# Fitting a nanobody to a rice UspA domain

An arginine juts from a helix of the UspA domain-containing protein of rice (Oryza sativa subsp. japonica), offering a binder both a charged tip and a long stem to rest against. It marks one end of a site formed by that helix and the neighboring strands. Here we follow a nanobody against that site as a script makes one swap per round in the incumbent, the best design so far. Every structure and outcome below is predicted, and none is measured.

Target sequence: MAGEGGAEEEKVYVAVGGEPERCLPTLRWALSYTPAGSTLVLLYVHRPDAMIPIFTGARVPVCVLKDEVINVHRQKERSIVQERLRIFTAECESKQVHTEVIIAENDSIGLGIVKLIEEHKIGTLIMGAGYYGQTS

Starting nanobody: QVQLVESGGGLVQAGGSLRLSCVVSGSYFNSGVLGWYRQAPGKQRELVAAIDFFDSTTYVDSVKGRFTISKDNAKKTVYLQMNSLKPEDTADYFCNLESVLPSIGEVWGQGTQVTVSS

Predicted starting complex, target first:
């Protein structure tokens, strides 16, 4: 049977770009509605911190920091994203759902999501209201 | 399932250049950290270069400024450009994927030999 409607053919798209406690309920809900034989695709858009904490606890704009300090912080950010993704993918695979991941970076979460929707021609995207309800 | 296929190794004179390629099968190319490791005879396998899913790169000190890791998402290929090669760079070079997907985990290629003659 020919696939129509884009993402419905064999893929279900879910945005999970936040804390596991906030995103796991949405992911579990999406898993419960994923048809047998479909692939679940996790979308994660990371927004690099524009304000980085310094040793005093204050947060300062990246533009006033040395590259060395920025790079150390970016590595911490990437480690957190990696750990979150491992948690989300483990959840999906524990339900024996074939899983793919699309990871992107954007200074605006909303623009990052729109860009992925256009690029991958996503017809339906599952999102938790709490995660993507904040302004970019 | 997931296969990593290296190519581009060979014999080269000291000071020369080689470009290694690693093709990653399927839709798992951007599912984790891609890397190049090397193993010289009698030595442990060591990280040479890695590139994560945000294109951030890491290099072992001995190759900084001489080697460049890069990737082509359309071709699902990760590259290692090796310039100013030294005899000490002689080793088997292996492509590695550390996926965030539990069913994939860590995957290795079969390796490609690089020999640098003085």

Numbering runs sequentially along each chain, not by an antibody scheme. At the start, the nanobody's CDR2 loop pairs D52 with that arginine, target R78, and sets F53 and F54 around target V81. CDR3 residues 100 to 103 follow the target helix from L85 to E93, while S27 in CDR1 hydrogen bonds to target E100.

## CDR3 along the helix

Round 1 makes the swap V100Y in CDR3, and the predicted effect is negative. The valine rests against target L85 and makes a backbone hydrogen bond to target T89. With tyrosine, the nanobody cannot be placed reliably, so there are no new contacts to interpret.

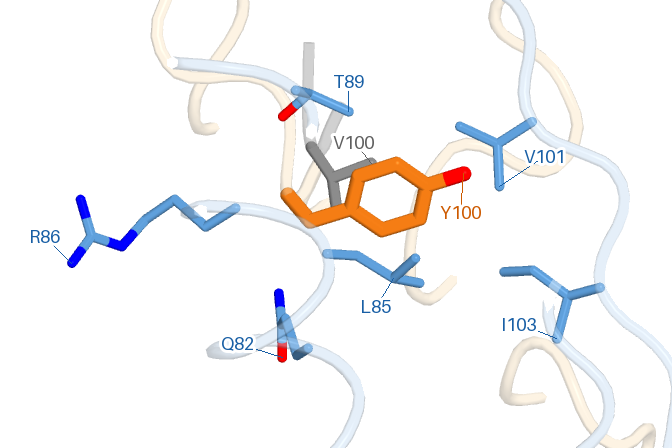
V100Y, with the old side chain in gray, the new one in orange, and target Q82, L85, R86, T89, V101 and I103 in blue. Dashes in these pictures mark polar contacts in a single prediction; some don't hold up in repeat predictions, and the text doesn't count them.

In round 2, V100A is also predicted to destabilize the complex. Alanine lacks the branches that valine offers target L85, which may be the cost, but the binding geometry is again too uncertain to say. The starting design remains the incumbent.

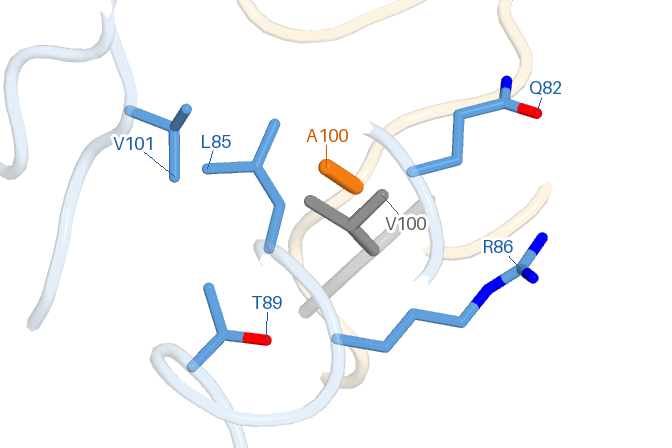
V100A beside target Q82, L85, R86, T89 and V101.

Round 3 brings E98D, which is predicted to stabilize the complex and is carried forward. The glutamate has no consistent partner on the target, whereas aspartate forms a salt bridge with target R86. Binder F54 also picks up target A104. Since the charge is unchanged, the shorter side chain probably positions it better.

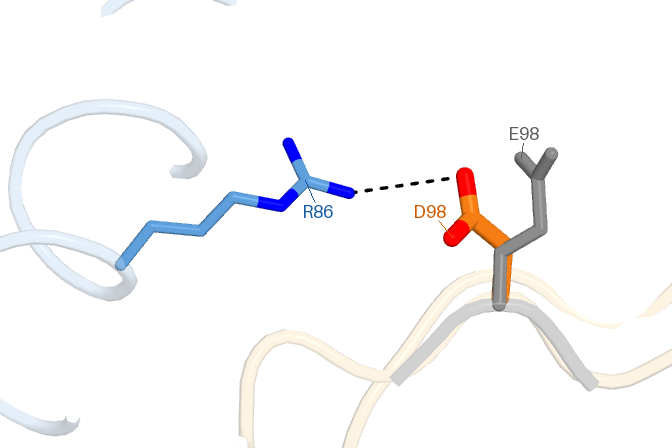
E98D with target R86.

## CDR1 and the edge of CDR2

N30F, in round 4, has a negative predicted effect. This CDR1 asparagine only grazes target V101 and I103. Phenylalanine lies against target I102 and H120 and adds a hydrogen bond between its backbone and that of target I103. Meanwhile, CDR3 loses the D98 salt bridge and its packing against target R86 and A90. The new hold on the strand seems to come at the helix's expense.

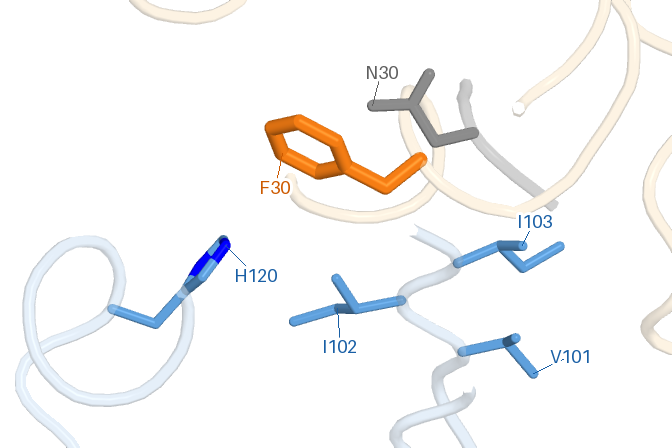
N30F among target V101, I102, I103 and H120.

Round 5 tries T57R in CDR2, and the predicted effect is neutral. Neither side chain keeps in touch with the target. Elsewhere, binder S99 gains a backbone hydrogen bond to target R86 while binder S56 loses a hydrogen bond to target R78, perhaps an even trade. The incumbent keeps T57.

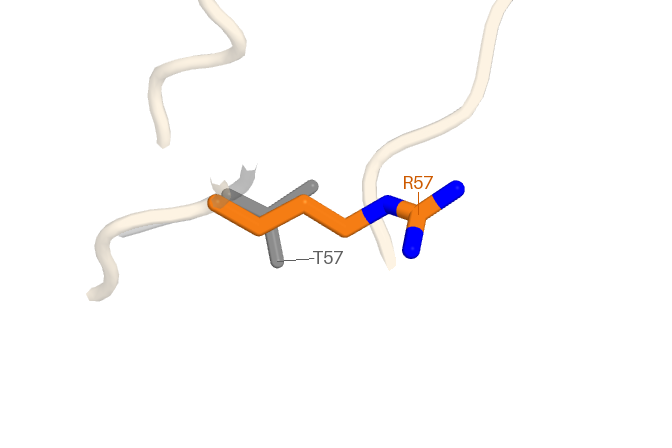
T57R, with no target residue near enough to draw.

With S27K in round 6, predicted stability is about the same. Lysine replaces the serine's hydrogen bond to target E100 with a salt bridge, and binder S56 again lets go of target R78. Surface salt bridges often add little because water competes for both charges, which may apply here. S27 stays.

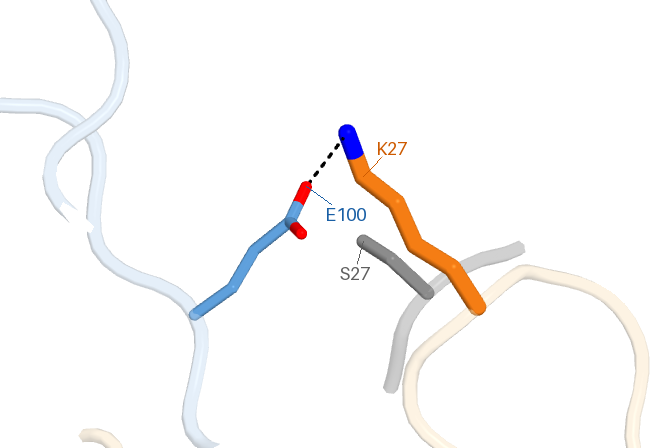
S27K with target E100.

Round 7's S31L is predicted to destabilize the complex severely. Serine and leucine both merely brush target V101, so the larger side chain finds no extra packing. Binder F54 loses target A104 and binder V100 loses target V101, but these small changes do not explain so large a penalty.

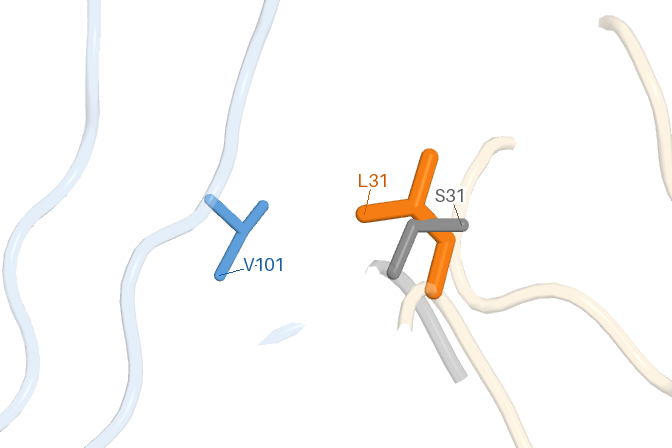
S31L next to target V101.

## CDR3 from base to tip

In round 8, the predicted effect of D98K is negative. The salt bridge to target R86 disappears, lysine finds no lasting partner, and binder V100 also loses contact with that arginine. A positive charge likely suits this neighborhood poorly. Of the three residues tried here, only aspartate pairs with R86.

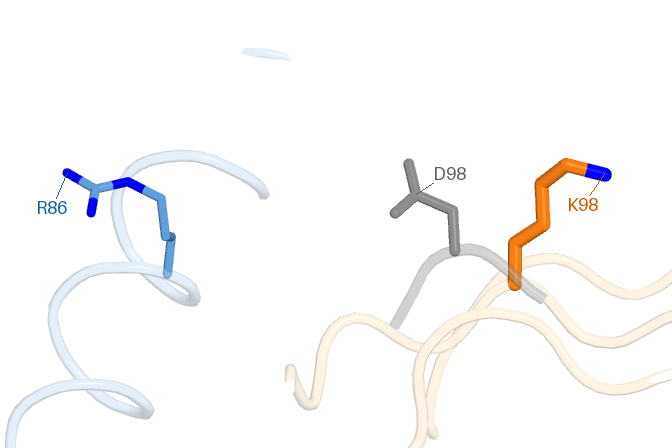
D98K with target R86.

Round 9 makes P102D, with a strongly negative predicted effect. Proline nestles against target T89, A90 and E93. Aspartate gives up that packing and, despite a backbone hydrogen bond to E93, puts one negative charge beside another. Repulsion is a plausible cause, possibly compounded by the loss of proline's stiffening effect on the loop.

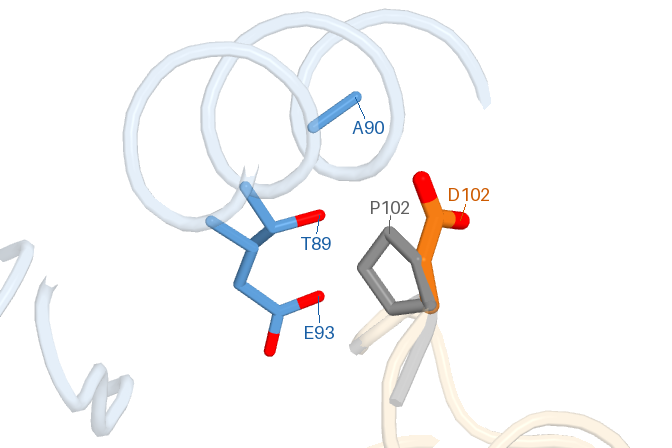
P102D beside target T89, A90 and E93.

L101F, in round 10, is predicted to stabilize the complex and joins E98D in the incumbent. Leucine spans target T89 on the helix and T99 on the strand. Phenylalanine keeps both and extends to target E100 and V101. The ring's broader coverage apparently outweighs the packing lost between binder V100 and target V101, and between binder P102 and target E93.

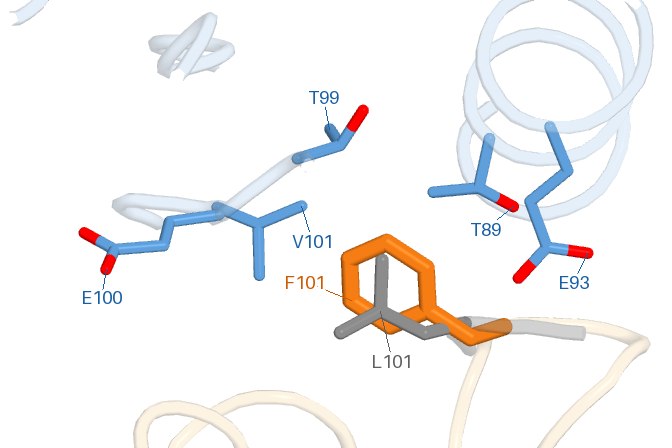
L101F among target T89, E93, T99, E100 and V101.

## The seam between helix and strands

Round 11 moves to CDR2 with F54R, and the predicted effect is sharply negative. The phenylalanine covers a patch made of target H46, R78, V81, I103, A104 and E105. Arginine forms a salt bridge with E105 but leaves the rest and lands against target R74, a like charge. One ion pair seems a poor substitute for the ring's packing.

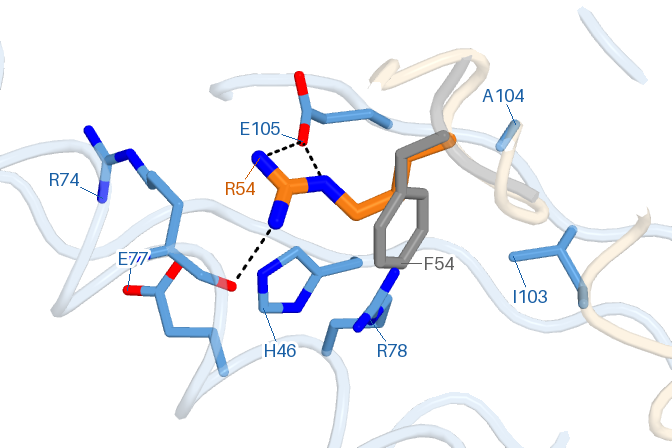
F54R with target H46, R74, E77, R78, I103, A104 and E105.

Round 12 applies V100Y to the current incumbent, and this time the predicted effect is positive, so the swap is kept. Valine here touches target Q82 and L85. Tyrosine reaches from target L85, R86 and T89 on the helix to V101 and I103 on the strand, preserving the backbone hydrogen bond to T89. That span probably explains the gain, although binder F54 loses target A104 and binder F101 loses target E100.

The same swap is unfavorable in round 1. The two backgrounds differ only by E98D and L101F, so one or both presumably help the loop accommodate tyrosine, though no round separates their roles.

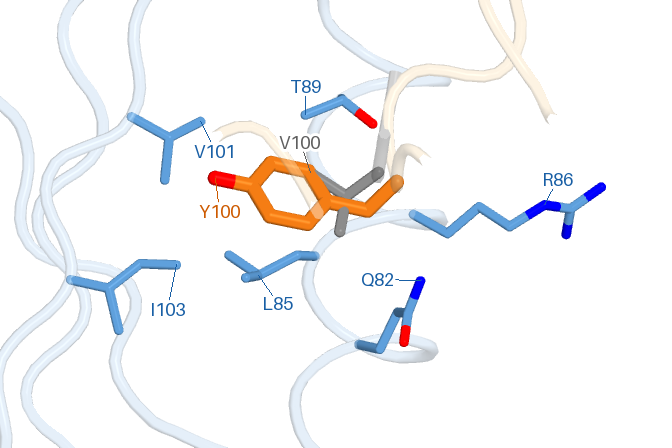
V100Y among target Q82, L85, R86, T89, V101 and I103.

In round 13, Y100P is predicted to destabilize the complex. Proline retains target L85 and the backbone hydrogen bond to T89, but no longer reaches the strand. Binder V33 also comes off target R78, and binder D98 loses a backbone hydrogen bond to target Q82. This supports the idea that the tyrosine's reach matters.

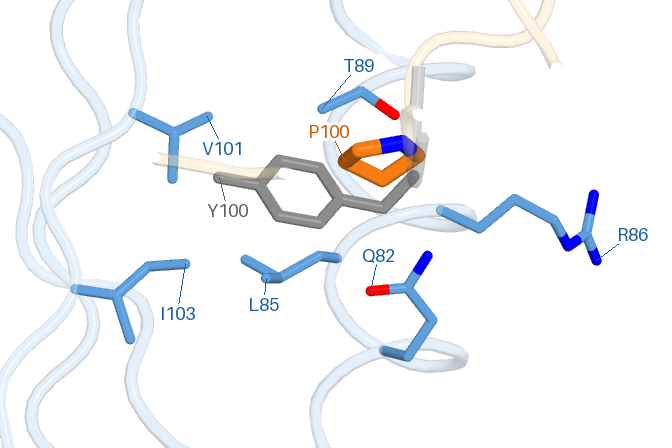
Y100P with target Q82, L85, R86, T89, V101 and I103.

The predicted effect of round 14's F54K is negative. Lysine still lies along target R78 and E105 but gives up H46, V81 and I103. Binder V33, F53 and Y100 lose some packing too. A thin, flexible chain probably cannot cover this patch as a flat ring does.

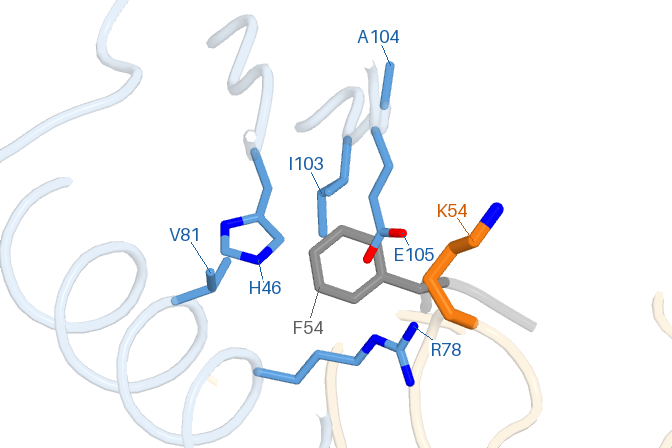
F54K beside target H46, R78, V81, I103, A104 and E105.

Round 15 introduces F101T, which is predicted to destabilize the complex greatly. Threonine touches target E100 and hydrogen bonds to the backbone of target V101, but the ring's packing against T89, T99 and V101 is gone. The nanobody shifts, gaining CDR1 hydrogen bonds to target E100 and I103 while binder V33, F54 and D98 each lose a contact. A large hydrophobic residue at 101 appears to help hold the whole binder in place.

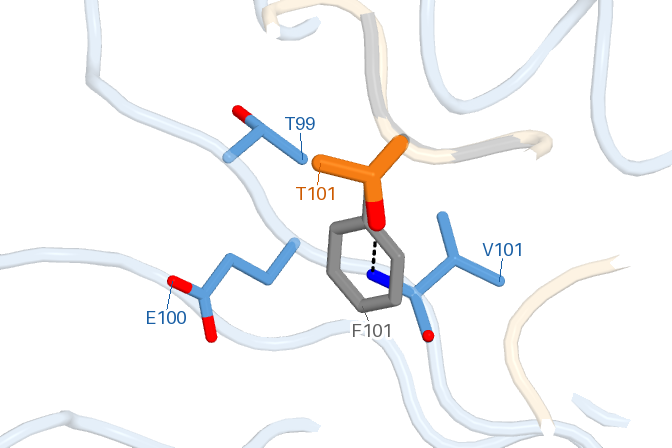
F101T near target T99, E100 and V101, with the old binder laid onto the new pose.

For F54E in round 16, the predicted effect is strongly negative. Of the ring's packing partners, glutamate keeps only target I103, and its charge sits close to target E105. Binder V33, D52 and F53 all stop packing against target R78, though binder S56 now meets it. With both positive and negative replacements disfavored, the lost ring is the likely common cause.

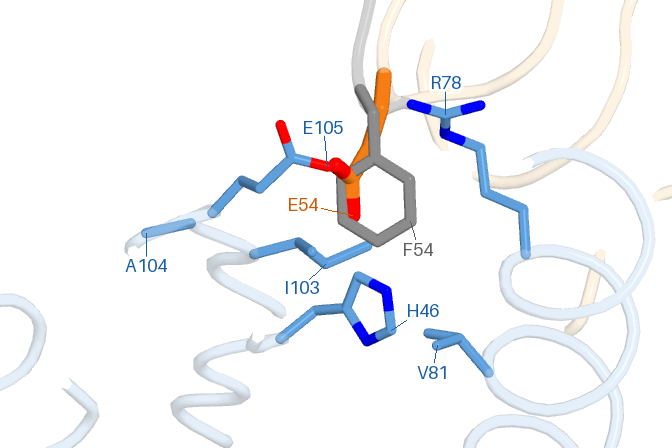
F54E among target H46, R78, V81, I103, A104 and E105.

Round 17 tries Y100D, and the swap is predicted to destabilize the complex severely. Tyrosine bridges helix and strand, whereas aspartate yields no trustworthy arrangement of the two proteins. A short, charged side chain would plausibly be out of place beside target L85, V101 and I103, but there are no contacts to confirm this.

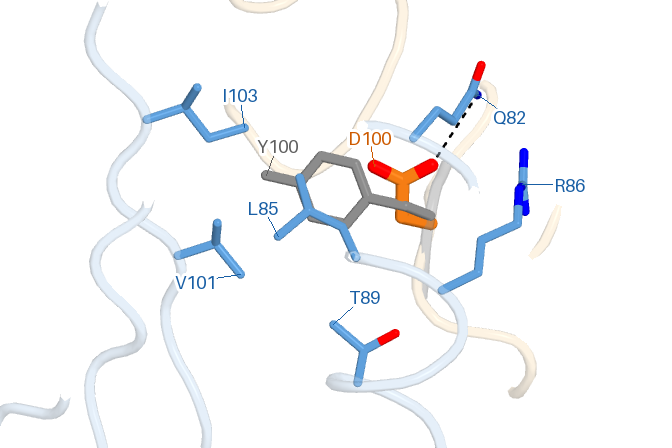
Y100D with target Q82, L85, R86, T89, V101 and I103.

## The whole interface

The best design is the incumbent from round 12, carrying E98D, V100Y and L101F. It is predicted to form a far more stable complex than the starting nanobody, and its interface is modelled with confidence.

Final nanobody: QVQLVESGGGLVQAGGSLRLSCVVSGSYFNSGVLGWYRQAPGKQRELVAAIDFFDSTTYVDSVKGRFTISKDNAKKTVYLQMNSLKPEDTADYFCNLDSYFPSIGEVWGQGTQVTVSS

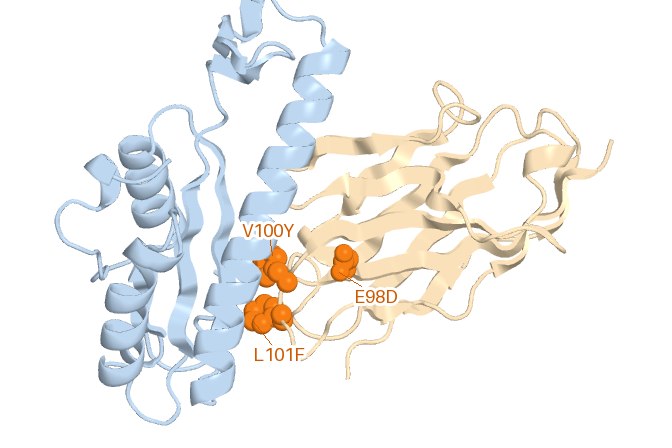
The final complex, with the target in pale blue, the binder in pale orange and the side chains that differ from the start as orange spheres.

The predictions favor aromatic side chains that span the target's helix and strands. Binder F54 covers the patch around target R78, V81 and I103, binder Y100 links target L85 to the strand, and binder F101 joins target T89 to T99 and V101. The tyrosine helps only in the altered CDR3, so a rejected swap can be worth revisiting once its neighbors change.

Around this core, the predictions favor proline at binder 102 and aspartate at binder 98. That aspartate arrives with a salt bridge to target R86, though in the final model its contact is a backbone hydrogen bond to target Q82. Binder D52, F53 and S103 engage target R78, V81 and E93 respectively in both the starting and final designs, but no swap tests them.

The predictions disfavor charged residues at binder 54, small ones at 100 or 101, lysine at 98, an acid facing target E93, and bulky hydrophobic residues at binder 30 or 31. Adding positive charge at binder 27 or 57 brings no predicted benefit.